The target is a DUF4829 domain-containing protein from Clostridium: MKKILCALIICMFSSFATGCSKDHRQVVKNQNNPKIIIEEYFNHWNNKDSNKMILLHTEARQKDYRNSNMQWEFDNLMSVKLLSCEEVTSKSLIEDEIKRAVDAKVVPKDANNENVKCFNVKFDIKLNNPNEGSRDDGVSQERITLVRNDKNSQWLIQDMGEA

The starting design is an 80-residue minibinder: MSREERLARVLEEVIEKYGPRLLSEGVSEVDITDPELASRLAKVMPPVSFPRLGAEAEVMGVTLGLYREGNRFYLRRKPS

This is the structural model for those sequences.
Amino acid sequence: MKKILCALIICMFSSFATGCSKDHRQVVKNQNNPKIIIEEYFNHWNNKDSNKMILLHTEARQKDYRNSNMQWEFDNLMSVKLLSCEEVTSKSLIEDEIKRAVDAKVVPKDANNENVKCFNVKFDIKLNNPNEGSRDDGVSQERITLVRNDKNSQWLIQDMGEA
Amino acid sequence: MSREERLARVLEEVIEKYGPRLLSEGVSEVDITDPELASRLAKVMPPVSFPRLGAEAEVMGVTLGLYREGNRFYLRRKPS
């Protein structure tokens, strides 16, 4: 069964010097930008650095990866490139992801959309042997859920799966 | 042979061997412990350490999901 293809929406955060005093705080810190975490994840994947990929996850997921002795299939990977990263704005999908994150105890019990964000990503995988491996050669789409405990905490990956 | 075709073939075998336990009992999930099947599943499902749905099948009106969670593979009855 095919997943719905997510539309590409590129959100460029730009600063405007317009004379509006409320706009003095338009600069967003890099550690508070969840898209940066996703970009770093795909860069580390392309560099075949599983340790750095794992470190971008919540502590709970880091333990899961390290306990699993996961095989990353780097020998068959030629490259992976992030093509698009579009925030999910569906209230029902976000509410479901918040509930899952609360149930997993990776966010506070009163978490909301300040603690959980979801992104639809497209990425292009090139494989040495496209008839081998657990992933398809070519363009794939997935949904990534990031979480944080509060606005001062780093965004970290909690879930990845087919969109 | 594509990943989807390889997955479809191993899913048929998984359902044949493990599906009857889900369909005939109040059990909601069953682990796929056959080493040959688990090895083939590892070659067609992305390597993740959290629960991830890899395939679905409908059998006798019941939807079954095939999941990977690290090196654990399992079939689960999905709610209808």
């Amino acid at each position: 069964m095919k997943k719905i293809l997510c539309a590409l929406i590129i959100c460029m955060f730009s600063s405007f010097a317009t004379g509006c005093s409320k706009d003095h705080r338009q600069v967003v810190k890099n550690q508070n930008n969840p898209k940066i975490i996703i970009e770093e994840y795909f860069n580390h994947w392309n560099n075949k650095d599983s340790n750095k990929m794992i470190l971008l996850h919540t502590e709970a997921r880091q333990k899961d990866y390290r306990n699993s002795n996961m095989q990353w299939e780097f020998d068959n990977l030629m490259s992976v490139k992030l093509l698009s990263c579009e925030e999910v704005t569906s209230k029902s999908l976000i509410e479901d992801e918040i509930k899952r994150a609360v149930d997993a105890k990776v966010v506070p019990k009163d978490a909301n959309n300040e603690n959980v964000k979801c992104f639809n990503v497209k990425f292009d995988i090139k494989l040495n042997n496209p008839n081998e491996g657990s992933r398809d050669d070519g363009v794939s789409q997935e949904r990534i859920t990031l979480v944080r405990n509060d606005k001062n905490s780093q965004w970290l990956i909690q879930d990845m799966g087919e969109a | 042979m594509s990943r989807e075709e390889r997955l479809a073939r191993v899913l048929e075998e998984v359902i044949e061997k493990y599906g009857p336990r889900l369909l005939s009992e109040g059990v909601s999930e069953v682990d796929i412990t056959d080493p040959e099947l688990a090895s083939r599943l590892a070659k067609v499902m992305p390597p993740v350490s959290f629960p991830r749905l890899g395939a679905e099948a409908e059998v006798m009106g019941v939807t079954l999901g095939l999941y990977r969670e690290g090196n654990r593979f399992y079939l689960r009855r999905k709610p209808s």

At the starting site, the binder's first helix meets a target loop running from N131 to D136. A binder loop, P46 to F50, lies across target residues that include R135, M70, Y65 and M160, and binder R52 reaches target E142. Everything said here about structures and binding comes from computational prediction, with nothing measured.

Problem 1. Is predicted binding preserved in the R3K, A42L, E69D variant of the binder?

Solution. No, it is reduced. Binder R3, in the first helix, lies against target S134, R135 and D136 and forms a salt bridge with D136. Binder A42 only grazes the target, and E69 makes no lasting contact. The variant cannot be placed reliably on the target. Losing the arginine is a plausible cause, though this trial does not isolate it.

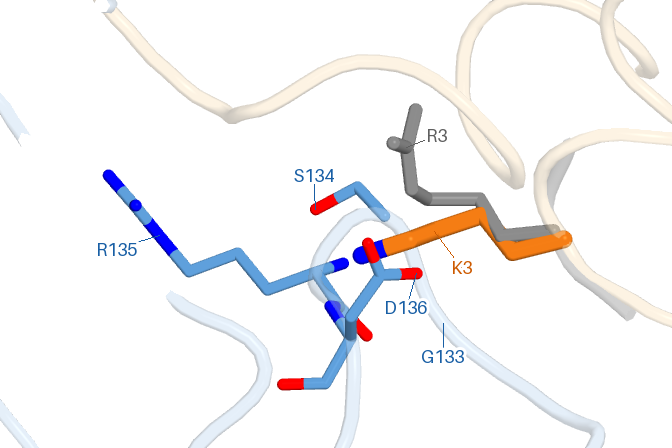
R3K overlaid on the earlier pose near target S134 and D136, with the old side chain gray, the new one orange and target residues blue. Each close-up shows one of several predicted models, with close polar atoms joined by dashes; the text counts only contacts that most of the models share.

Problem 2. Do R3M, V48N and F50A make this a better binder?

Solution. No, a worse one is predicted, with no dependable binding position. Methionine lacks the charge to pair with target D136, and alanine removes the ring that rests on target R61, D159 and M160. Binder V48 only brushes target Y65 and M70, but any of the replacements could contribute.

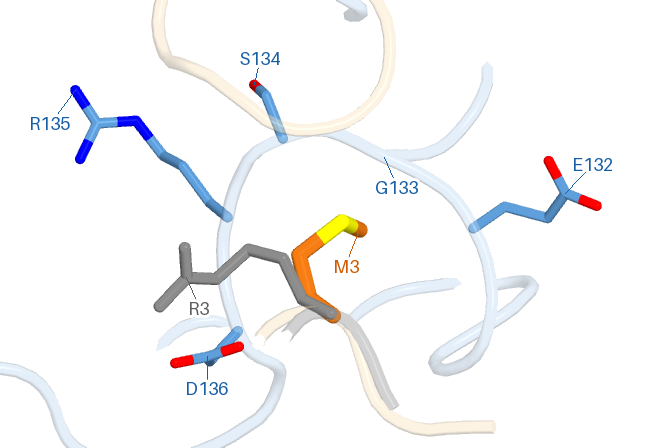
R3M overlaid on the earlier pose, beside target S134, R135 and D136.

Problem 3. Describe the change in predicted affinity resulting from M1P, R3E and V48I.

Solution. Predicted affinity falls, and the variant's placement is uncertain. Binder M1 and V48 touch the target only lightly. R3E would put a negative charge beside target D136, so repulsion is a reasonable, unproven explanation.

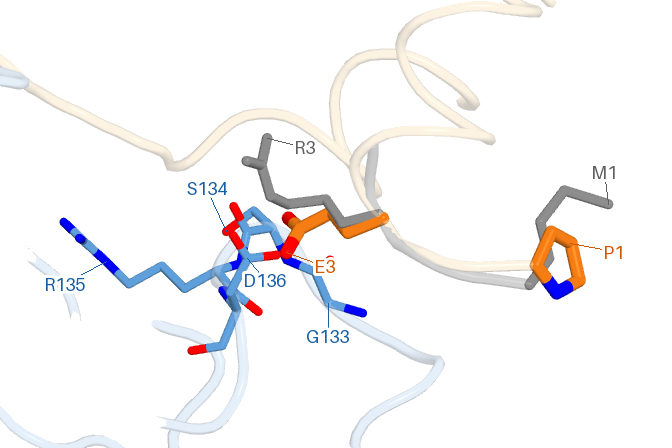
R3E and M1P overlaid on the earlier pose, with target G133 to D136.

Problem 4. Does the R3Y, M45Y, F50M variant enhance binding?

Solution. No, it reduces predicted binding. Tyrosine cannot reproduce the salt bridge to target D136, and methionine replaces the flat ring of binder F50 with a flexible chain. Binder M45, which skims target S134, also becomes bulkier. Without a trustworthy structure, these effects remain conjecture.

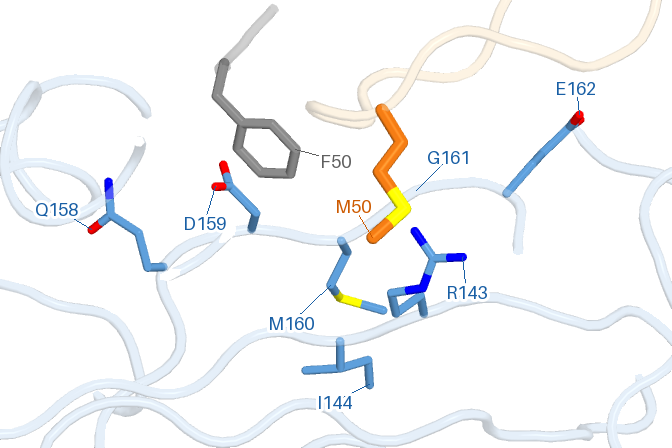
F50M overlaid on the earlier pose, near target R143, D159 and M160.

Problem 5. Is R6Q bad news for binding?

Solution. Yes, predicted binding suffers. Binder R6, in the first helix, hydrogen-bonds to the backbone of target N131 and G133. Glutamine can also donate hydrogen bonds, but it is shorter and neutral and may not reach or hold that loop. No convincing complex emerges.

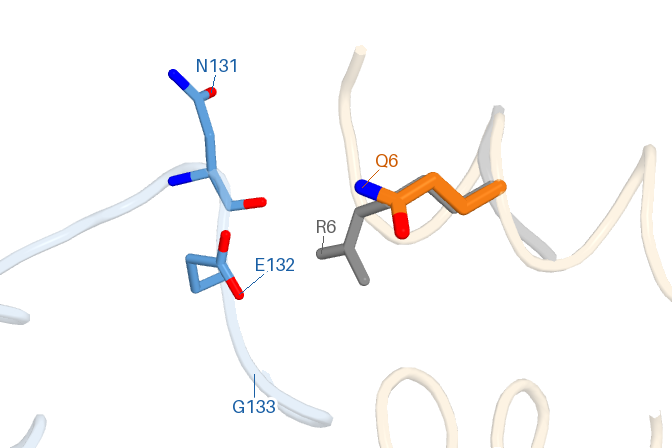
R6Q overlaid on the earlier pose, beside target N131, E132 and G133.

Problem 6. Is binding preserved with R3H, K43N and S49T?

Solution. No, modelled binding is reduced, and the pose is unresolved. Histidine, shorter than arginine and mostly neutral, is probably a poor partner for target D136. However, binder S49, against target D64 and Y65, gains a methyl group, and the lightly touching K43 loses its charge, so the cause is open. The starting design remains the best design so far.

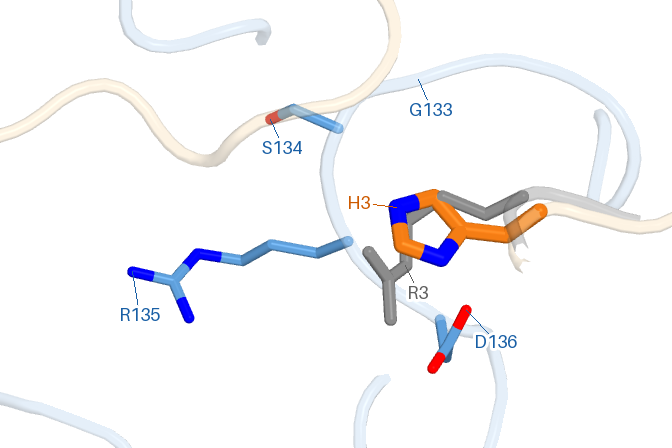
R3H overlaid on the earlier pose, near target S134, R135 and D136.

Problem 7. Does R52H make this a better binder?

Solution. Yes, it is predicted to. Binder R52, in the second strand, forms a salt bridge with target E142 but sits close to the positive target R135. Histidine gives up that bridge, presumably eases the repulsion, and rests against target E162 with a hydrogen bond.

The binder also shifts. Its S49 leaves target D64 and Y65, hydrogen-bonds to target D159 and pairs backbone to backbone with target M160. Binder V48 settles on target G161, while binder F50 leaves target R61. The gain may come from this whole rearrangement. R52H is carried forward.

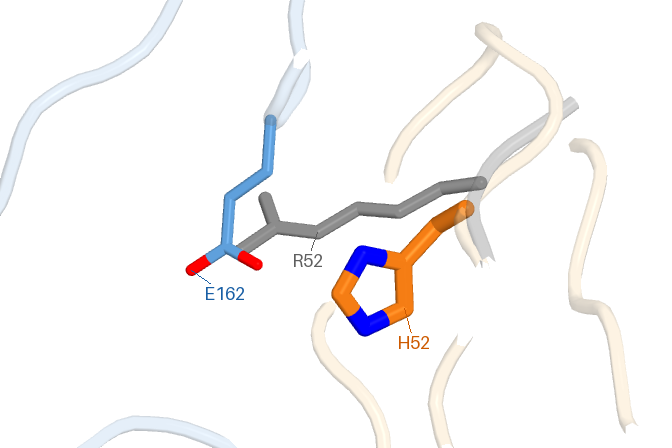
R52H beside target E162, with the old binder overlaid on the new pose.

Problem 8. Describe the change in predicted affinity resulting from V48A.

Solution. Predicted affinity rises sharply. The valine in the binder's loop presses against target M160 and G161, whereas alanine hardly meets them, and binder H52 gains a hydrogen bond to the backbone of target E162. Branched valine may crowd this spot, with a smaller residue letting its neighbours fit better. V48A joins R52H in the best design so far.

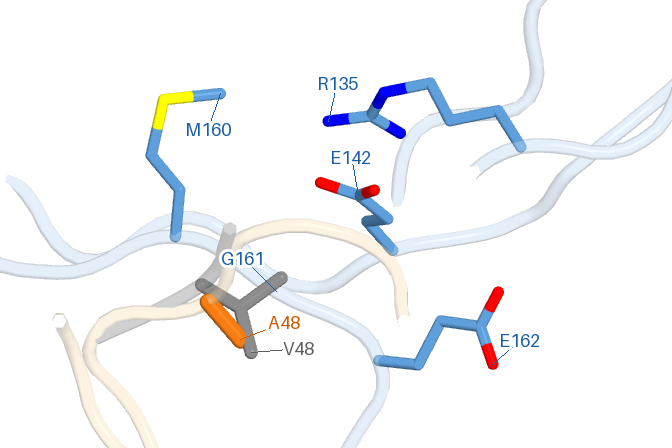
V48A with target M160, G161 and E162.

Problem 9. Does R3K on its own enhance binding?

Solution. No, it greatly reduces predicted binding. Lysine keeps the salt bridge with target D136 and the contact with S134, but no longer lies against R135 and D136. Positive charge alone seems insufficient: arginine's broad, flat guanidinium group probably supplies a fit that lysine's small tip cannot.

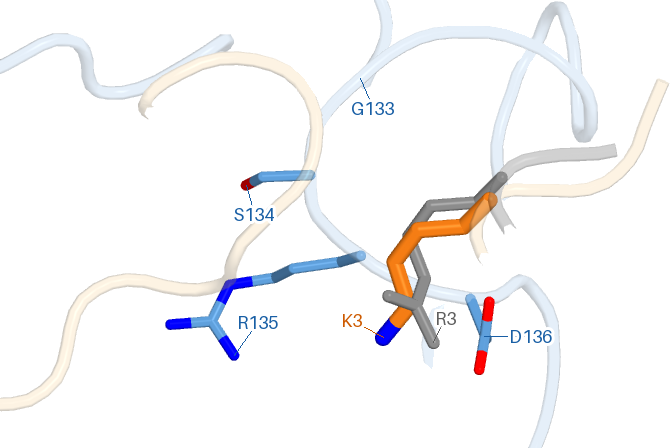
R3K with target S134, R135 and D136.

Problem 10. Is F50Q bad news for binding?

Solution. Yes, predicted binding suffers badly. Binder F50 now nestles among target R143, D159, M160, G161 and A163, and glutamine retains only the contact with D159. An aromatic ring can cover backbone and the nonpolar parts of side chains, which a flexible, polar amide probably does poorly.

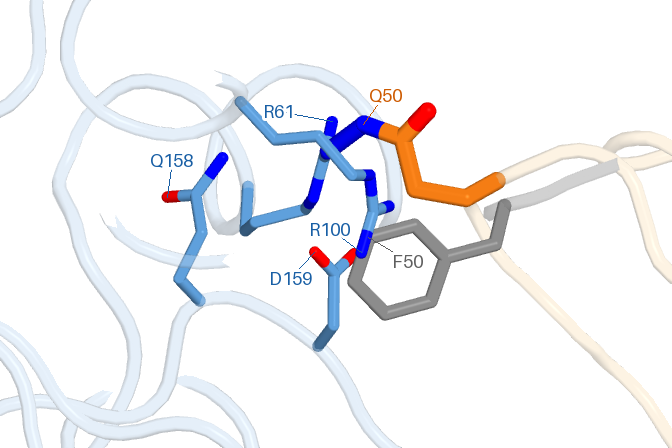
F50Q near target R61, Q158 and D159, with the old binder overlaid on the new pose.

Problem 11. Is binding preserved in the R6Y variant?

Solution. No, computed binding is much reduced, with no reliable pose. Binder R6 lies along target E132 while bonding to the backbone of N131 and G133. Since glutamine also falls short here, the site appears to favor arginine's combination of reach, charge and hydrogen-bond donors.

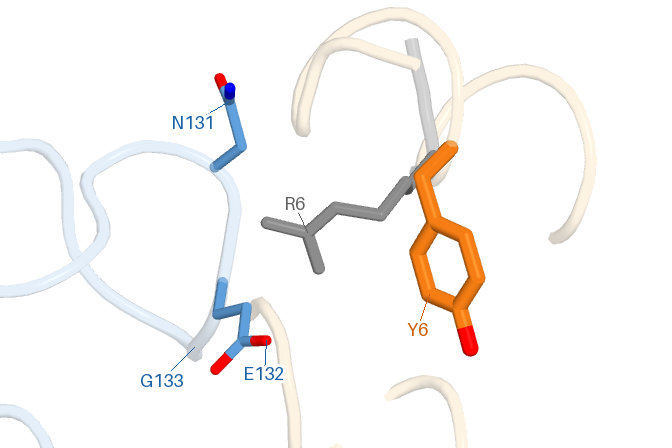
R6Y overlaid on the earlier pose, near target N131, E132 and G133.

Problem 12. Do R3H, M45H and P47I make this a better binder?

Solution. No, a far worse one is predicted, and its placement is unclear. Besides losing R3, the binder loses P47, which rests on target M70 and may stiffen the binder's loop. Binder M45 has only a glancing contact with target S134. The trial cannot apportion the damage.

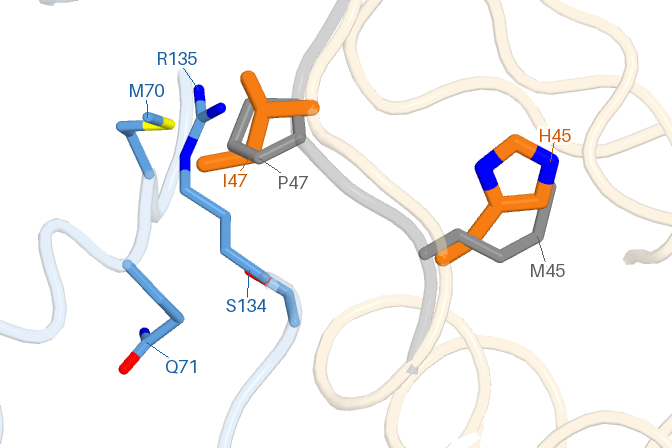
P47I and M45H overlaid on the earlier pose, with target M70, Q71, S134 and R135.

Problem 13. Describe the change in predicted affinity resulting from M45E, P47D and F50K.

Solution. Predicted affinity falls steeply. The binder adopts a different pose in which none of the new residues keeps a stable contact. Charged groups are costly to remove from water, so they probably suit neither the spot on target M70 nor the patch around target M160, though their effects are not separated.

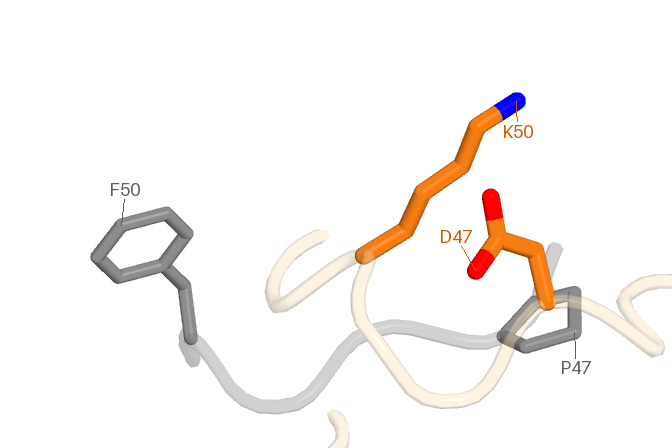
F50K and P47D, with the old binder overlaid on the new pose and no target residue close enough to draw.

Problem 14. Does the V44T, A48S, S49D variant enhance binding?

Solution. Yes, it enhances predicted binding. Binder S48 sits on target G161 and hydrogen-bonds to the backbone of E162. Binder D49 keeps the backbone pairing with target M160 and adds a salt bridge to R61 and a hydrogen bond to Y65, both in a target helix. Binder T44 only grazes target S134.

There are apparent costs: D49 lies near the like-charged target D159, and binder K43 and H52 lose hydrogen bonds to the backbone of target S134 and E162, respectively. The new bonds plausibly outweigh these, but no single replacement can be credited. All three are carried forward.

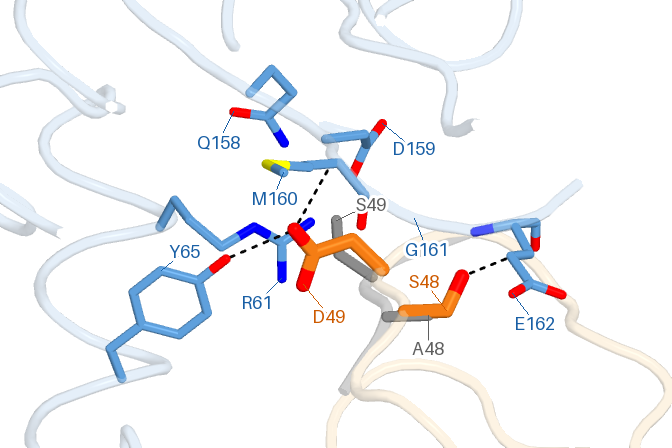
S49D and A48S with target R61, Y65 and D159 to E162.

Problem 15. Is F50V bad news for binding?

Solution. Yes, predicted binding suffers greatly. Valine makes no lasting contact where the ring covered the patch around target M160. The binder shifts, its S48 loses target G161 and E162, and its D49 loses the bridge to target R61. Being nonpolar seems insufficient without the ring's size and shape.

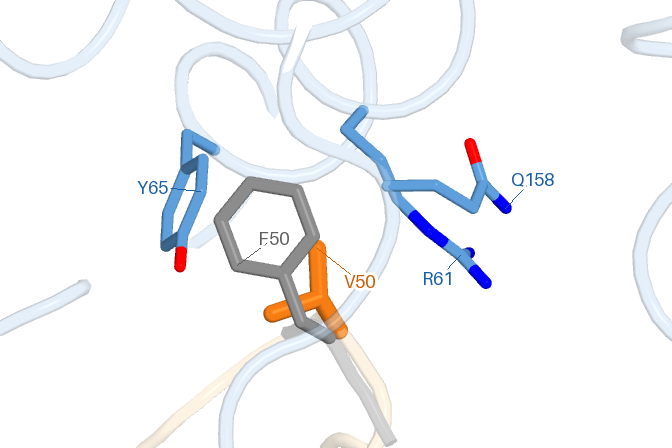
F50V with target R61, Y65 and Q158, the old binder overlaid on the new pose.

Problem 16. Is binding preserved with R3N, P46W and H52Y?

Solution. No, it is predicted to be far weaker, and no credible complex forms. Asparagine cannot form the salt bridge to target D136, while larger rings replace binder P46, against target R135, and binder H52, against target E162. Lost charge and crowding are both possible causes.

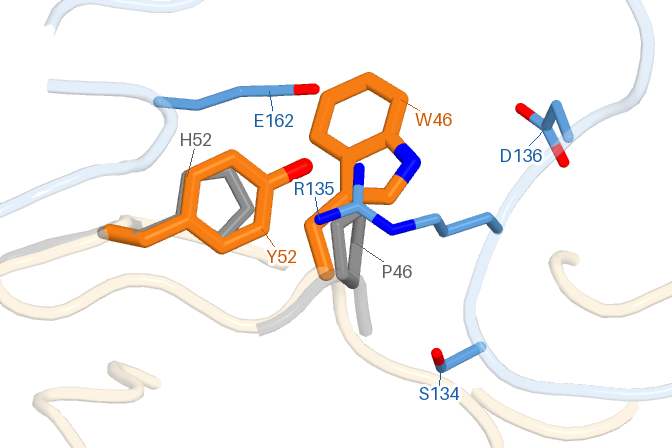
P46W and H52Y overlaid on the earlier pose, near target R135 and E162.

Problem 17. Does K43E make this a better binder?

Solution. No, a much worse one is predicted. Binder K43, in the second helix, only brushes target G133 and S134, and glutamate holds no stable contact. Yet the pose shifts, and binder D49 loses its bonds to target R61 and Y65. The lysine's own contacts do not explain so large a loss, though repulsion between glutamate and the target's acidic loop might contribute.

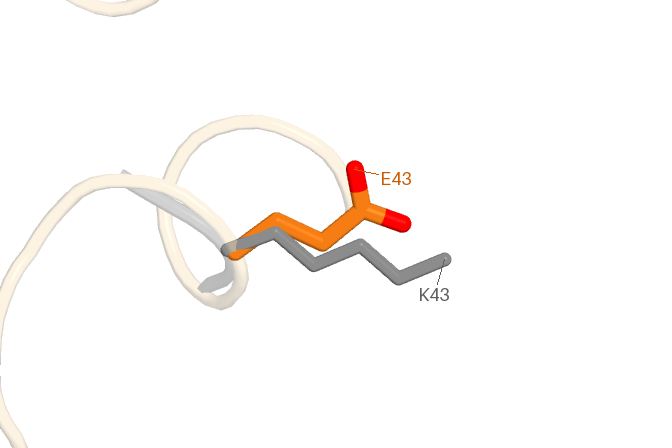
K43E, with the old binder overlaid on the new pose and no target residue near enough to show.

Problem 18. Describe the change in predicted affinity resulting from S48D.

Solution. Predicted affinity falls a long way, leaving the pose uncertain. Binder S48 fits against target G161 and bonds to the backbone of E162. Aspartate is larger and would bring negative charge near target E142 and E162, so crowding and repulsion may both count against it.

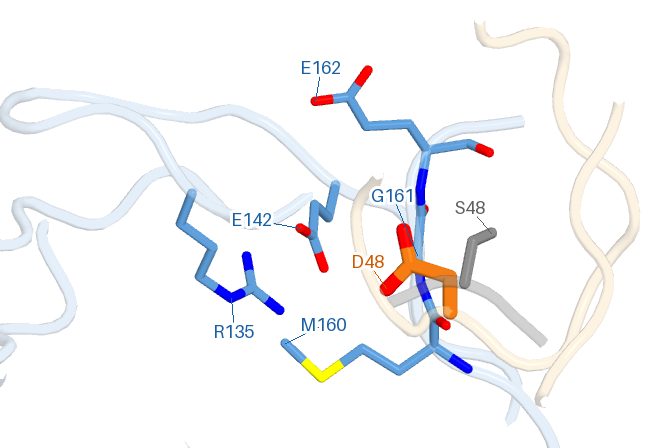
S48D overlaid on the earlier pose, with target E142, G161 and E162.

The best design overall comes from trial 14 and carries V44T, V48S, S49D and R52H: MSREERLARVLEEVIEKYGPRLLSEGVSEVDITDPELASRLAKTMPPSDFPHLGAEAEVMGVTLGLYREGNRFYLRRKPS

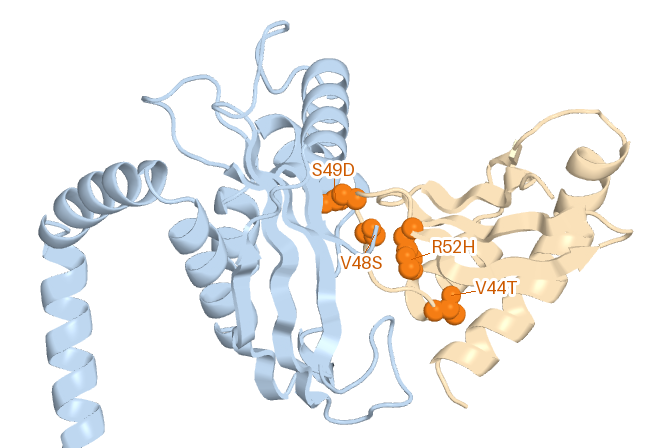
The whole final complex, with the target pale blue, the binder pale orange and side chains that differ from the start as orange spheres.

This design is predicted to bind far better than the start, with a confidently modelled interface. Against the target's N131 to D136 loop, the predictions favor arginine at binder positions 3 and 6. Along target D159 to A163, they favor a small, uncharged binder residue at 48, phenylalanine at 50 and histidine over arginine at 52. Aspartate at binder position 49, facing target R61 and Y65, is favored together with T44 and S48. Binder P46, P47 and N71 complete the interface on target R135, M70 and S68, respectively, although none is tested alone.

The predictions argue against replacing either arginine, even with lysine at 3, against exchanging the ring at 50 for a smaller or polar side chain, and against valine or aspartate at 48. They also disfavor glutamate at 43, however little that position touches the target.